The surface the binder came to cover belongs to a transposase from Thermoprotei. It is built mostly from strands, with aromatic rings and small hydrophobic side chains lying among lysines.

Target sequence: MSKVRIIDGYRRILAVQREYVEELKEYNNLVKKFGFYLKPTHVVSVKGKKYIYHGRYWWKITYVREHGKTKVKWKYVGKDVPRGLPQPPRNPLKGLNYMREGNDVILNLDSFSKFKHIFYGLKLVIKE

Starting sequence of our 64-residue minibinder: EENEFPSEDSVEEVPKTAPIVLNGGEGAKPGEVVADVDGMTEDEIMELFDSSDEEFSEAYNARQ

The two are predicted to dock like this:
Amino acid sequence: MSKVRIIDGYRRILAVQREYVEELKEYNNLVKKFGFYLKPTHVVSVKGKKYIYHGRYWWKITYVREHGKTKVKWKYVGKDVPRGLPQPPRNPLKGLNYMREGNDVILNLDSFSKFKHIFYGLKLVIKE
Amino acid sequence: EENEFPSEDSVEEVPKTAPIVLNGGEGAKPGEVVADVDGMTEDEIMELFDSSDEEFSEAYNARQ
């Protein structure tokens, strides 16, 4: 499958996310009191390569006291909003997935087509 | 050289990050992340979780 390397694409992703990340912090300050936390990304590291997935990744938080120490446990519980919680702010990058190399990002050409509007003006390198 | 993207389905069901930050917790199970947070404030604990998954993944990998 053809791939696109976007020079400085990661910096653009961070800039596009800035307002959403601030809204998400406010949302998480609320929902953490019910034992939940919403992460907007997930990172997979394989042999030094980092793949970033934008979406909705819900975690359940449990505080436990074991042998005189306080521990926190986070358990992944899915992509659906837990029952009884308000709707989260919309993640504008939901479905954007890529491999990060420094400030650059590499993604499939099909995926790039869906998000090309956020990368306006950046240098692209297409690899067949 | 082709780089195949890992499946999002595996990400949705089983998290691949098992962070050990500060005092490091051992014995994390699939789908669960455990950290020793003794002496940390609630804000510090949440800042730990607010940090990018990249940081958690790197901390886990550095332990291996």

All structures and outcomes were computed, and none was tested by experiment. A script chose the substitutions, always in the binder, and each candidate was built on and compared with the best design so far, the incumbent.

## Candidate 1

We began with Val11 to Thr in the first helix and Ser51 to Gly in the second. The starting design had no reliable placement on the target, so neither had known partners.

Following these substitutions, the complex was predicted to be more stable, and this became the incumbent. Neither new residue touched the target consistently, so the contacts left the gain unexplained.

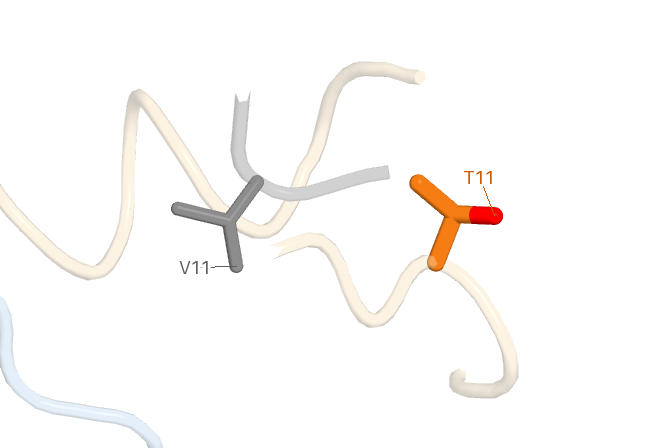
Val11 to Thr, superposed, with no target residue near enough to draw; close-ups show old side chains gray, new ones orange and target residues blue. Here and below, any dashes link polar atoms that lie close in one sampled model; the text counts only contacts that most of the models share.

## Candidate 2

Next came Ser10 to Ala, Gly27 to Met and Gly31 to Ser. Ser10 grazed the target's Val44, Gly27 its Lys73, and Gly31 its Trp59 and residues 74 to 76.

There was reason to expect weaker binding. The binder no longer had a dependable placement, perhaps because the loop glycines had allowed bends that other residues resist.

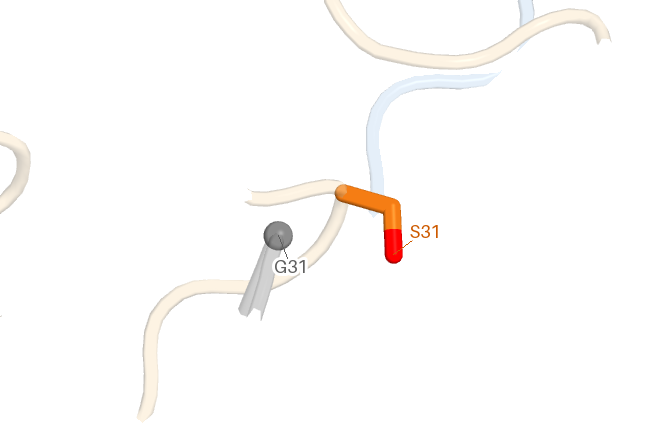
Gly31 to Ser, with no target residue near enough to draw.

## Candidate 3

This candidate changed only Phe56 to Met. The ring had rested on the target's Lys39, Trp59 and Trp74.

With methionine there, predicted engagement was impaired, and no clear docking emerged. A flexible chain may have given too little support to a still tentative interface.

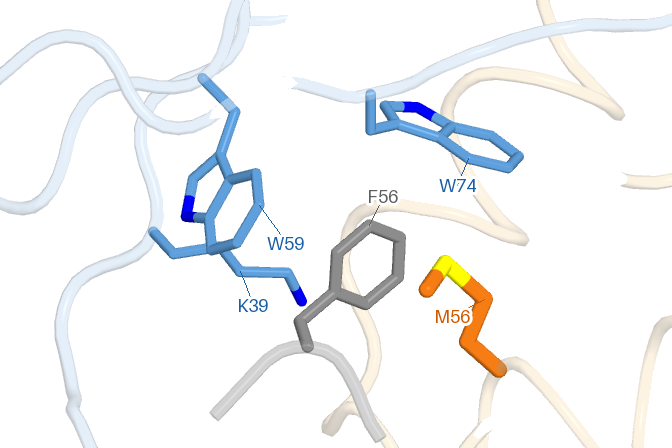
Phe56 to Met, overlaid on the earlier pose beside target Lys39, Trp59 and Trp74.

## Candidate 4

Back in the first helix, we had Pro15 to Met. The proline had made no lasting contact.

The modelled complex was far more stable, and this became the incumbent. Met15 nestled among the target's His42, Tyr57, Trp59 and Tyr76, while the binder's Phe5 and Thr11 gained contacts and Pro6 lost some. A pliable, nonpolar chain plausibly suited this cluster of rings, and removing proline may also have steadied the helix.

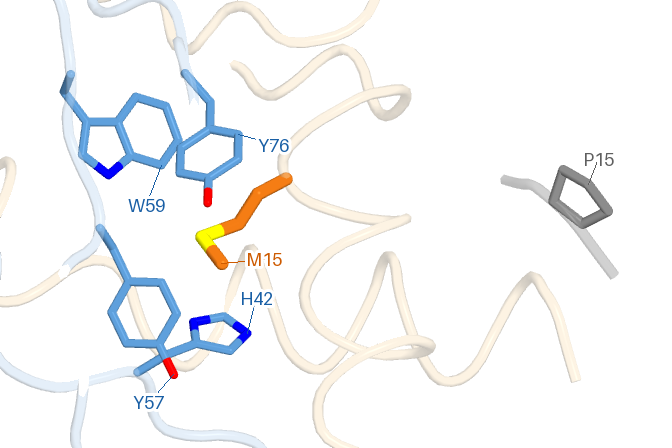
Pro15 to Met, superposed among target His42, Tyr57, Trp59 and Tyr76.

## Candidate 5

Glu32 to Gly came with Met46 to Leu. Glu32 brushed target residues 73 to 75, and Met46 lay against the target's Tyr37.

We could expect much weaker binding from this pair. Leu46 still reached Tyr37, but the binder's Pro30 lost its backbone hydrogen bond to target Lys75. Glycine may have loosened the binder's strand, though neither substitution was tried alone.

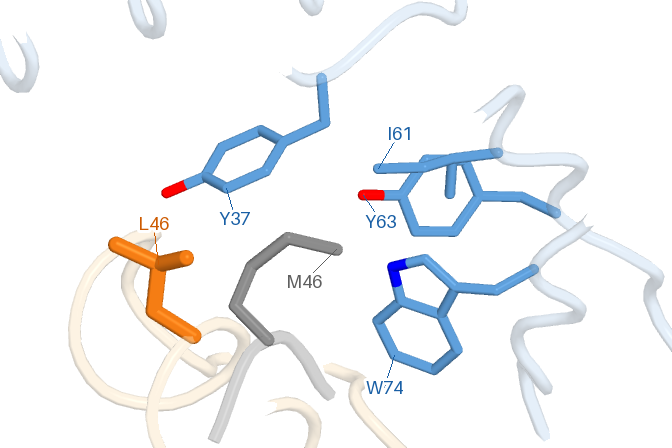
Met46 to Leu near target Tyr37, Ile61, Tyr63 and Trp74.

## Candidate 6

Here we had Glu8 to Ala, Glu12 to Gln and Val33 to Ile. Both glutamates formed salt bridges with the target's Lys79, and they hydrogen-bonded to its Tyr57 and Tyr76 respectively. Val33 sat on target Trp59 and Trp74, pairing backbones with the latter.

Modelled engagement was badly impaired. Ile33 kept valine's contacts, but Ala8 retained only target Tyr53 and Gln12 had no steady partner. Losing both charges opposite Lys79 was the likeliest cause.

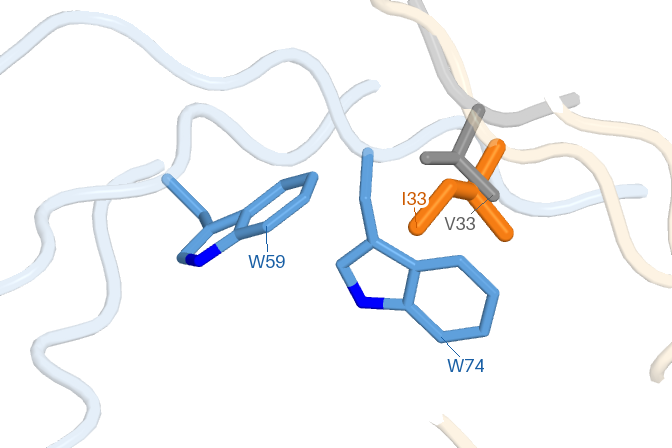
Val33 to Ile beside target Trp59 and Trp74.

## Candidate 7

Val33 to Trp was paired with Asp38 to Glu. Val33 lay on those same tryptophans, while Asp38 touched the target's Lys69 and hydrogen-bonded to the backbone of its Thr70.

The predicted complex was about equally stable, and the incumbent stayed. Trp33 kept the backbone pairing, which any ordinary side chain could in principle allow. Glu38 formed a salt bridge with target Arg65, but backbone bonds were lost there and nearby, so gains and losses may have cancelled.

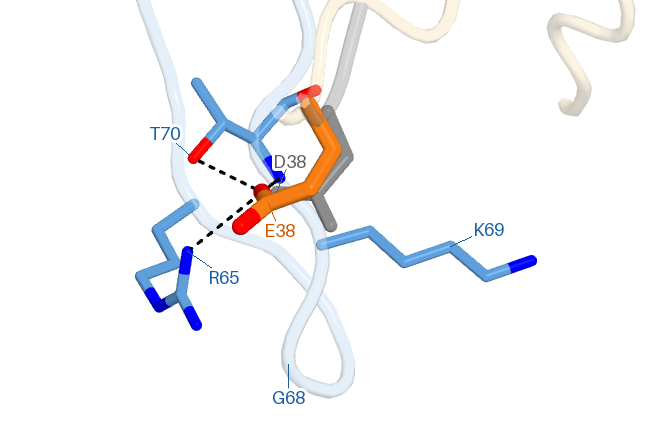
Asp38 to Glu beside target Arg65, Lys69 and Thr70.

## Candidate 8

This one combined Lys16 to Gln, Met46 to Gly and Phe49 to Ile. On the target, Lys16 touched Tyr76, Met46 touched Tyr37, and Phe49 spanned Tyr37, Lys39, Trp59 and Trp74.

Binding was expected to be far weaker. Gln16 kept its partner, but Gly46 scarcely reached Tyr37 and Ile49 lost Trp59. Shrinking two neighbouring side chains probably left this aromatic patch poorly covered.

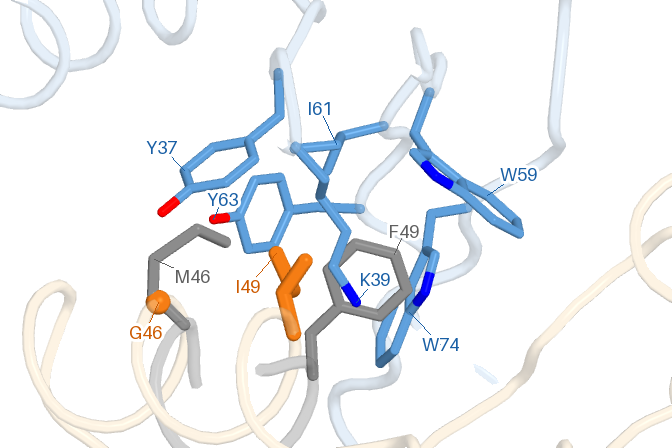
Phe49 to Ile and Met46 to Gly near target Tyr37, Lys39, Trp59 and Trp74.

## Candidate 9

We then had Met15 to Glu, Asp53 to Trp and Asn61 to Ile. Met15 occupied its ring cluster, Asp53 touched target Val43, and Asn61 hydrogen-bonded to the backbone of target Ser45.

Predicted engagement was severely impaired, with no credible docking left. Putting a charge among the rings was a plausible cause, though the other substitutions could have contributed.

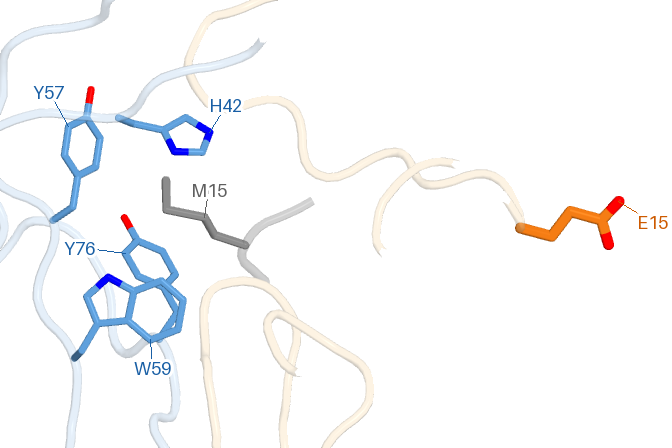
Met15 to Glu, overlaid on the earlier pose among target His42, Tyr57, Trp59 and Tyr76.

## Candidate 10

Phe5 to Lys came with Ile45 to Gly. Phe5 lay among the target's Lys3, Tyr51, Tyr98, Met99, Ile106 and Leu107, and Ile45 on its Val72 and Trp74.

The computed complex was much less stable, and its arrangement became uncertain. Either could explain it: lysine brought charge to a largely greasy pocket, while glycine removed packing and tends to weaken helices.

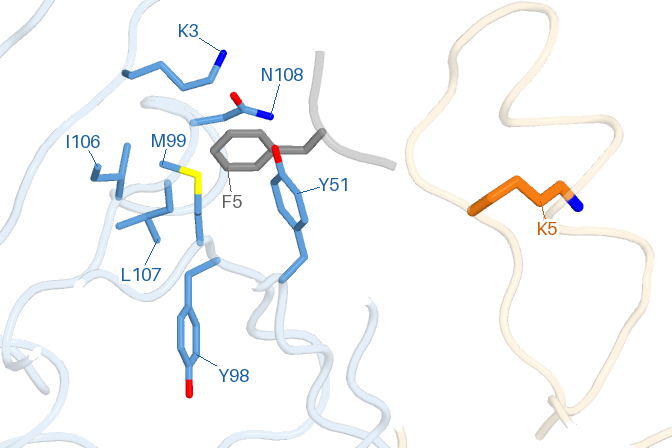
Phe5 to Lys, overlaid on the earlier pose near target Tyr51, Met99, Ile106 and Leu107.

## Candidate 11

The sole substitution was Glu42 to Asp. The glutamate leaned on the target's Lys32 and formed a salt bridge with it.

We had reason to expect binding neither stronger nor weaker, so the incumbent remained. The shorter acid lost the packing but kept the bridge, suggesting that length mattered little.

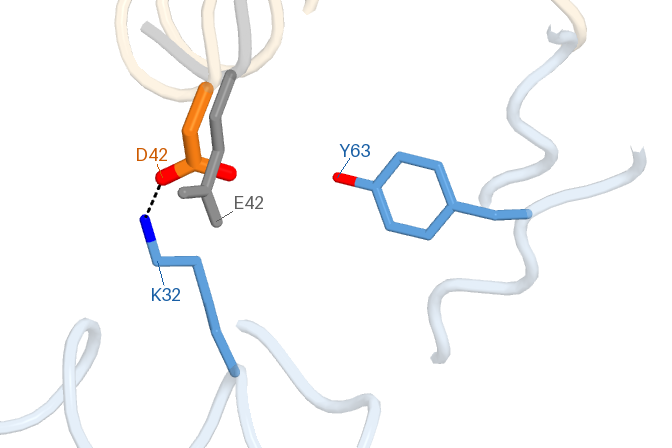
Glu42 to Asp near target Lys32 and Tyr63.

## Candidate 12

Next were Phe56 to Leu and Asn61 to Lys. In the incumbent, Phe56 touched the target's His42 and Trp59, and Asn61 bonded to the backbone of its Ser45.

Engagement would likely be preserved, by prediction, and neither was kept. Leu56 retained His42, Lys61 lay on target Val46, and the binder's Asp53 gained a salt bridge to target Lys39. In this setting, apparently, position 56 could do without a ring.

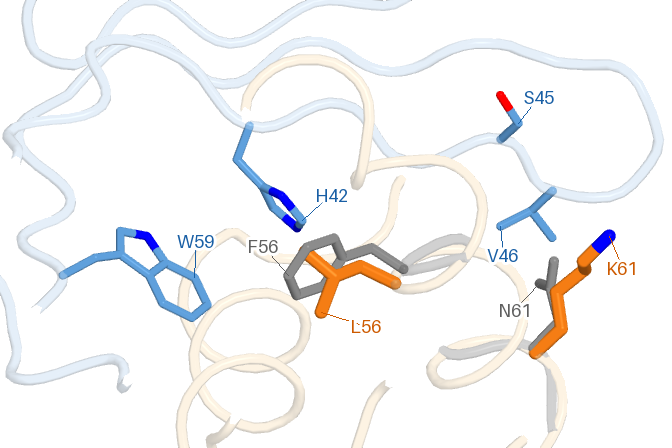
Phe56 to Leu and Asn61 to Lys near target His42, Ser45, Val46 and Trp59.

## Candidate 13

This candidate carried Met15 to Arg, Asp38 to Asn and Asp53 to Ser. The originals touched the target's ring cluster, its Lys69 and Thr70, and its Val43, respectively.

The predicted complex was far less stable, and the binder found no settled position. Charge at position 15 was again a suspect, as was removing two acids opposite a lysine-rich surface.

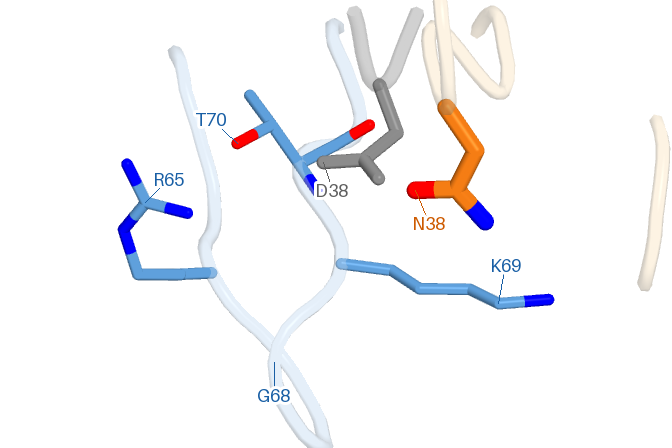
Asp38 to Asn, overlaid on the earlier pose beside target Arg65, Lys69 and Thr70.

## Candidate 14

Then came Glu32 to Trp, Met46 to Phe and Phe49 to Val. Glu32 skimmed target residues 73 to 75, Met46 touched target Tyr37, and Phe49 covered the patch from Tyr37 to Trp74.

Much weaker binding was to be expected. Trp32 and Phe46 both added packing, but Val49 lost Trp59, and the binder's Pro30 and Gly31 lost their backbone bonds to the target. Added bulk elsewhere seemingly could not replace these.

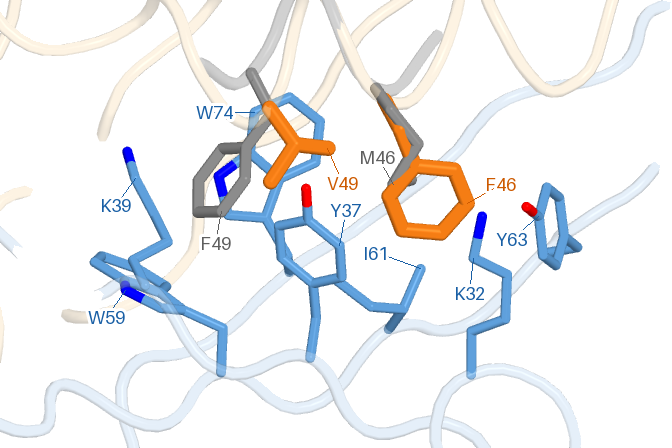
Phe49 to Val and Met46 to Phe near target Lys32, Tyr37, Trp59 and Trp74.

## Candidate 15

Tyr60 to Phe removed a single hydroxyl from a ring resting on the target's Val44 and Val46.

Modelled engagement was essentially preserved, and the incumbent stood. Phe60 touched both valines, so the hydroxyl was probably dispensable.

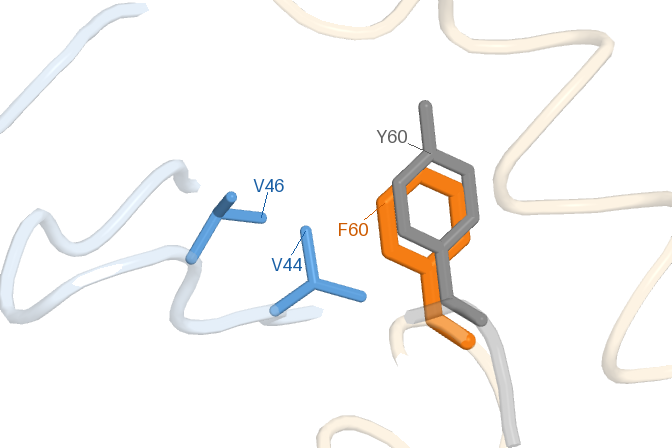
Tyr60 to Phe against target Val44 and Val46.

## Candidate 16

Here we had Thr11 to Val, Leu22 to Thr and Phe49 to Trp. On the target, Thr11 touched His42, Val44 and Tyr53, Leu22 grazed Trp74, and Phe49 spanned Tyr37, Lys39, Trp59 and Trp74.

The complex was predicted to be more stable, and all three entered the incumbent. Val11 kept His42 and Tyr53, Thr22 had no regular partner, and the binder's Asp50 gained a salt bridge with Lys39. Trp49 kept all four partners and may have covered them more fully, though its share of the gain was not isolated.

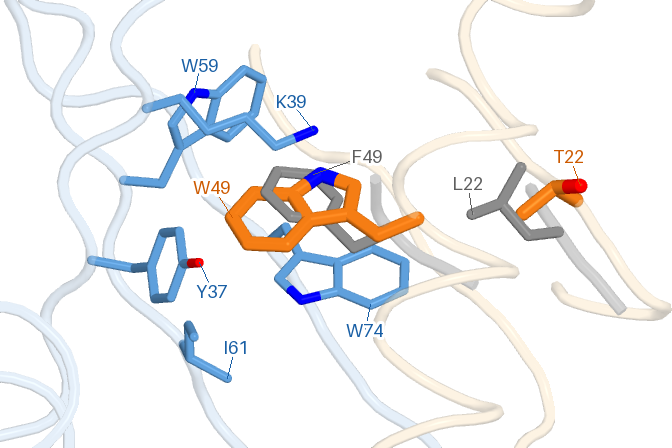
Phe49 to Trp and Leu22 to Thr, with target Tyr37, Lys39, Trp59 and Trp74.

## Candidate 17

Met15 to Lys and Lys16 to Arg came with Trp49 to Phe. Met15 sat in its ring cluster, Lys16 on target Tyr76, and Trp49 on the patch just described.

We could expect far weaker binding. The binder shifted, Lys15 and Arg16 had no steady contacts, and its Glu12 lost Tyr76. Since phenylalanine had served at position 49 before, suspicion fell mainly on the first helix, especially the charge replacing methionine.

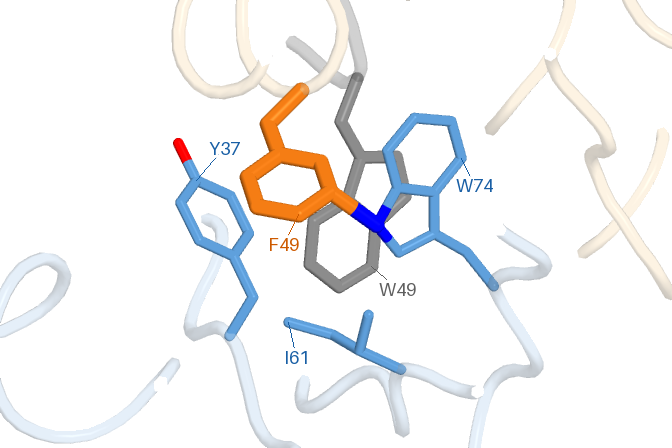
Trp49 to Phe, superposed near target Tyr37, Ile61 and Trp74.

## Candidate 18

This candidate had Phe5 to Ile, Ile45 to Tyr and Met46 to Gln. Phe5 filled its pocket, Ile45 touched target Trp74, and Met46 target Tyr37.

Predicted engagement was impaired. Tyr45 added hydrogen bonds to the target's Tyr63 and Trp74, but Ile5 kept only its Tyr51 and Leu107, and Gln46 hardly reached Tyr37. Lost packing, along with two lost salt bridges elsewhere, probably outweighed the new bonds.

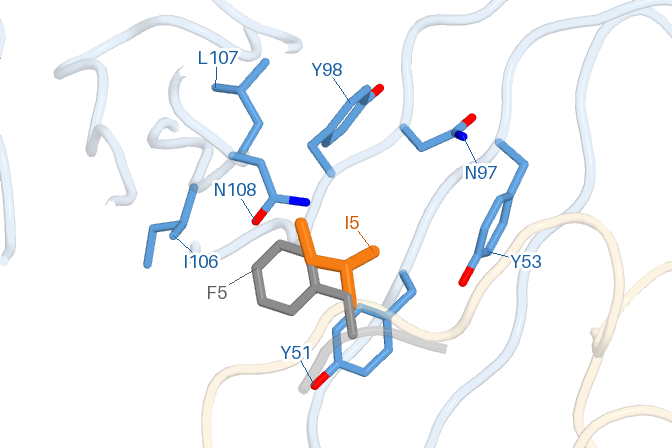
Phe5 to Ile near target Tyr51, Ile106 and Leu107.

## What the predictions favor

The best design overall was candidate 16, predicted to bind far better than the start, with a confidently modelled interface. It carried Pro15 to Met, Leu22 to Thr, Phe49 to Trp and Ser51 to Gly, and position 11 had returned to valine.

Final sequence: EENEFPSEDSVEEVMKTAPIVTNGGEGAKPGEVVADVDGMTEDEIMELWDGSDEEFSEAYNARQ

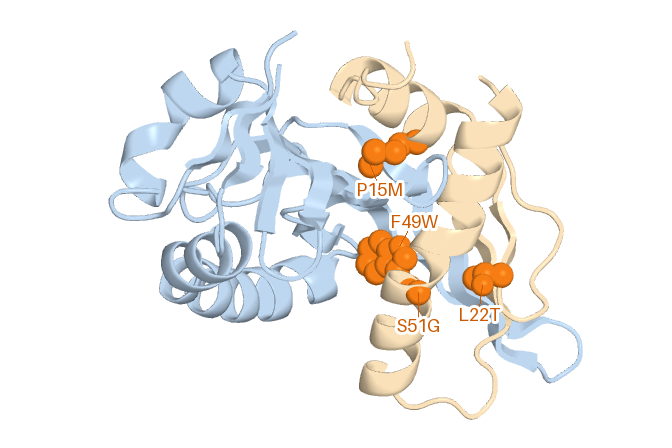
The final complex, target pale blue and binder pale orange, with side chains that differ from the start as orange spheres.

The predictions favored nonpolar side chains against the target's rings. The clearest case was methionine at binder position 15, among target His42, Tyr57, Trp59 and Tyr76. They also favored a large aromatic at 49, phenylalanine at 5, and hydrophobic packing from 45 and 46, with methionine at the latter. A ring at 60 served with or without its hydroxyl.

Around these, they favored acids at binder positions 8 and 12 for target Lys79, at 38 for Arg65, at 42 for Lys32 and at 50 for Lys39. Binder residues 30 to 38 supplied backbone hydrogen bonds along target residues 70 to 76.

The things to avoid were inferred mostly from combined substitutions: charge at binder positions 5 or 15, smaller aliphatic residues at 49, glycine at 32, 45 or 46, and losing the acids that faced the target's Lys79.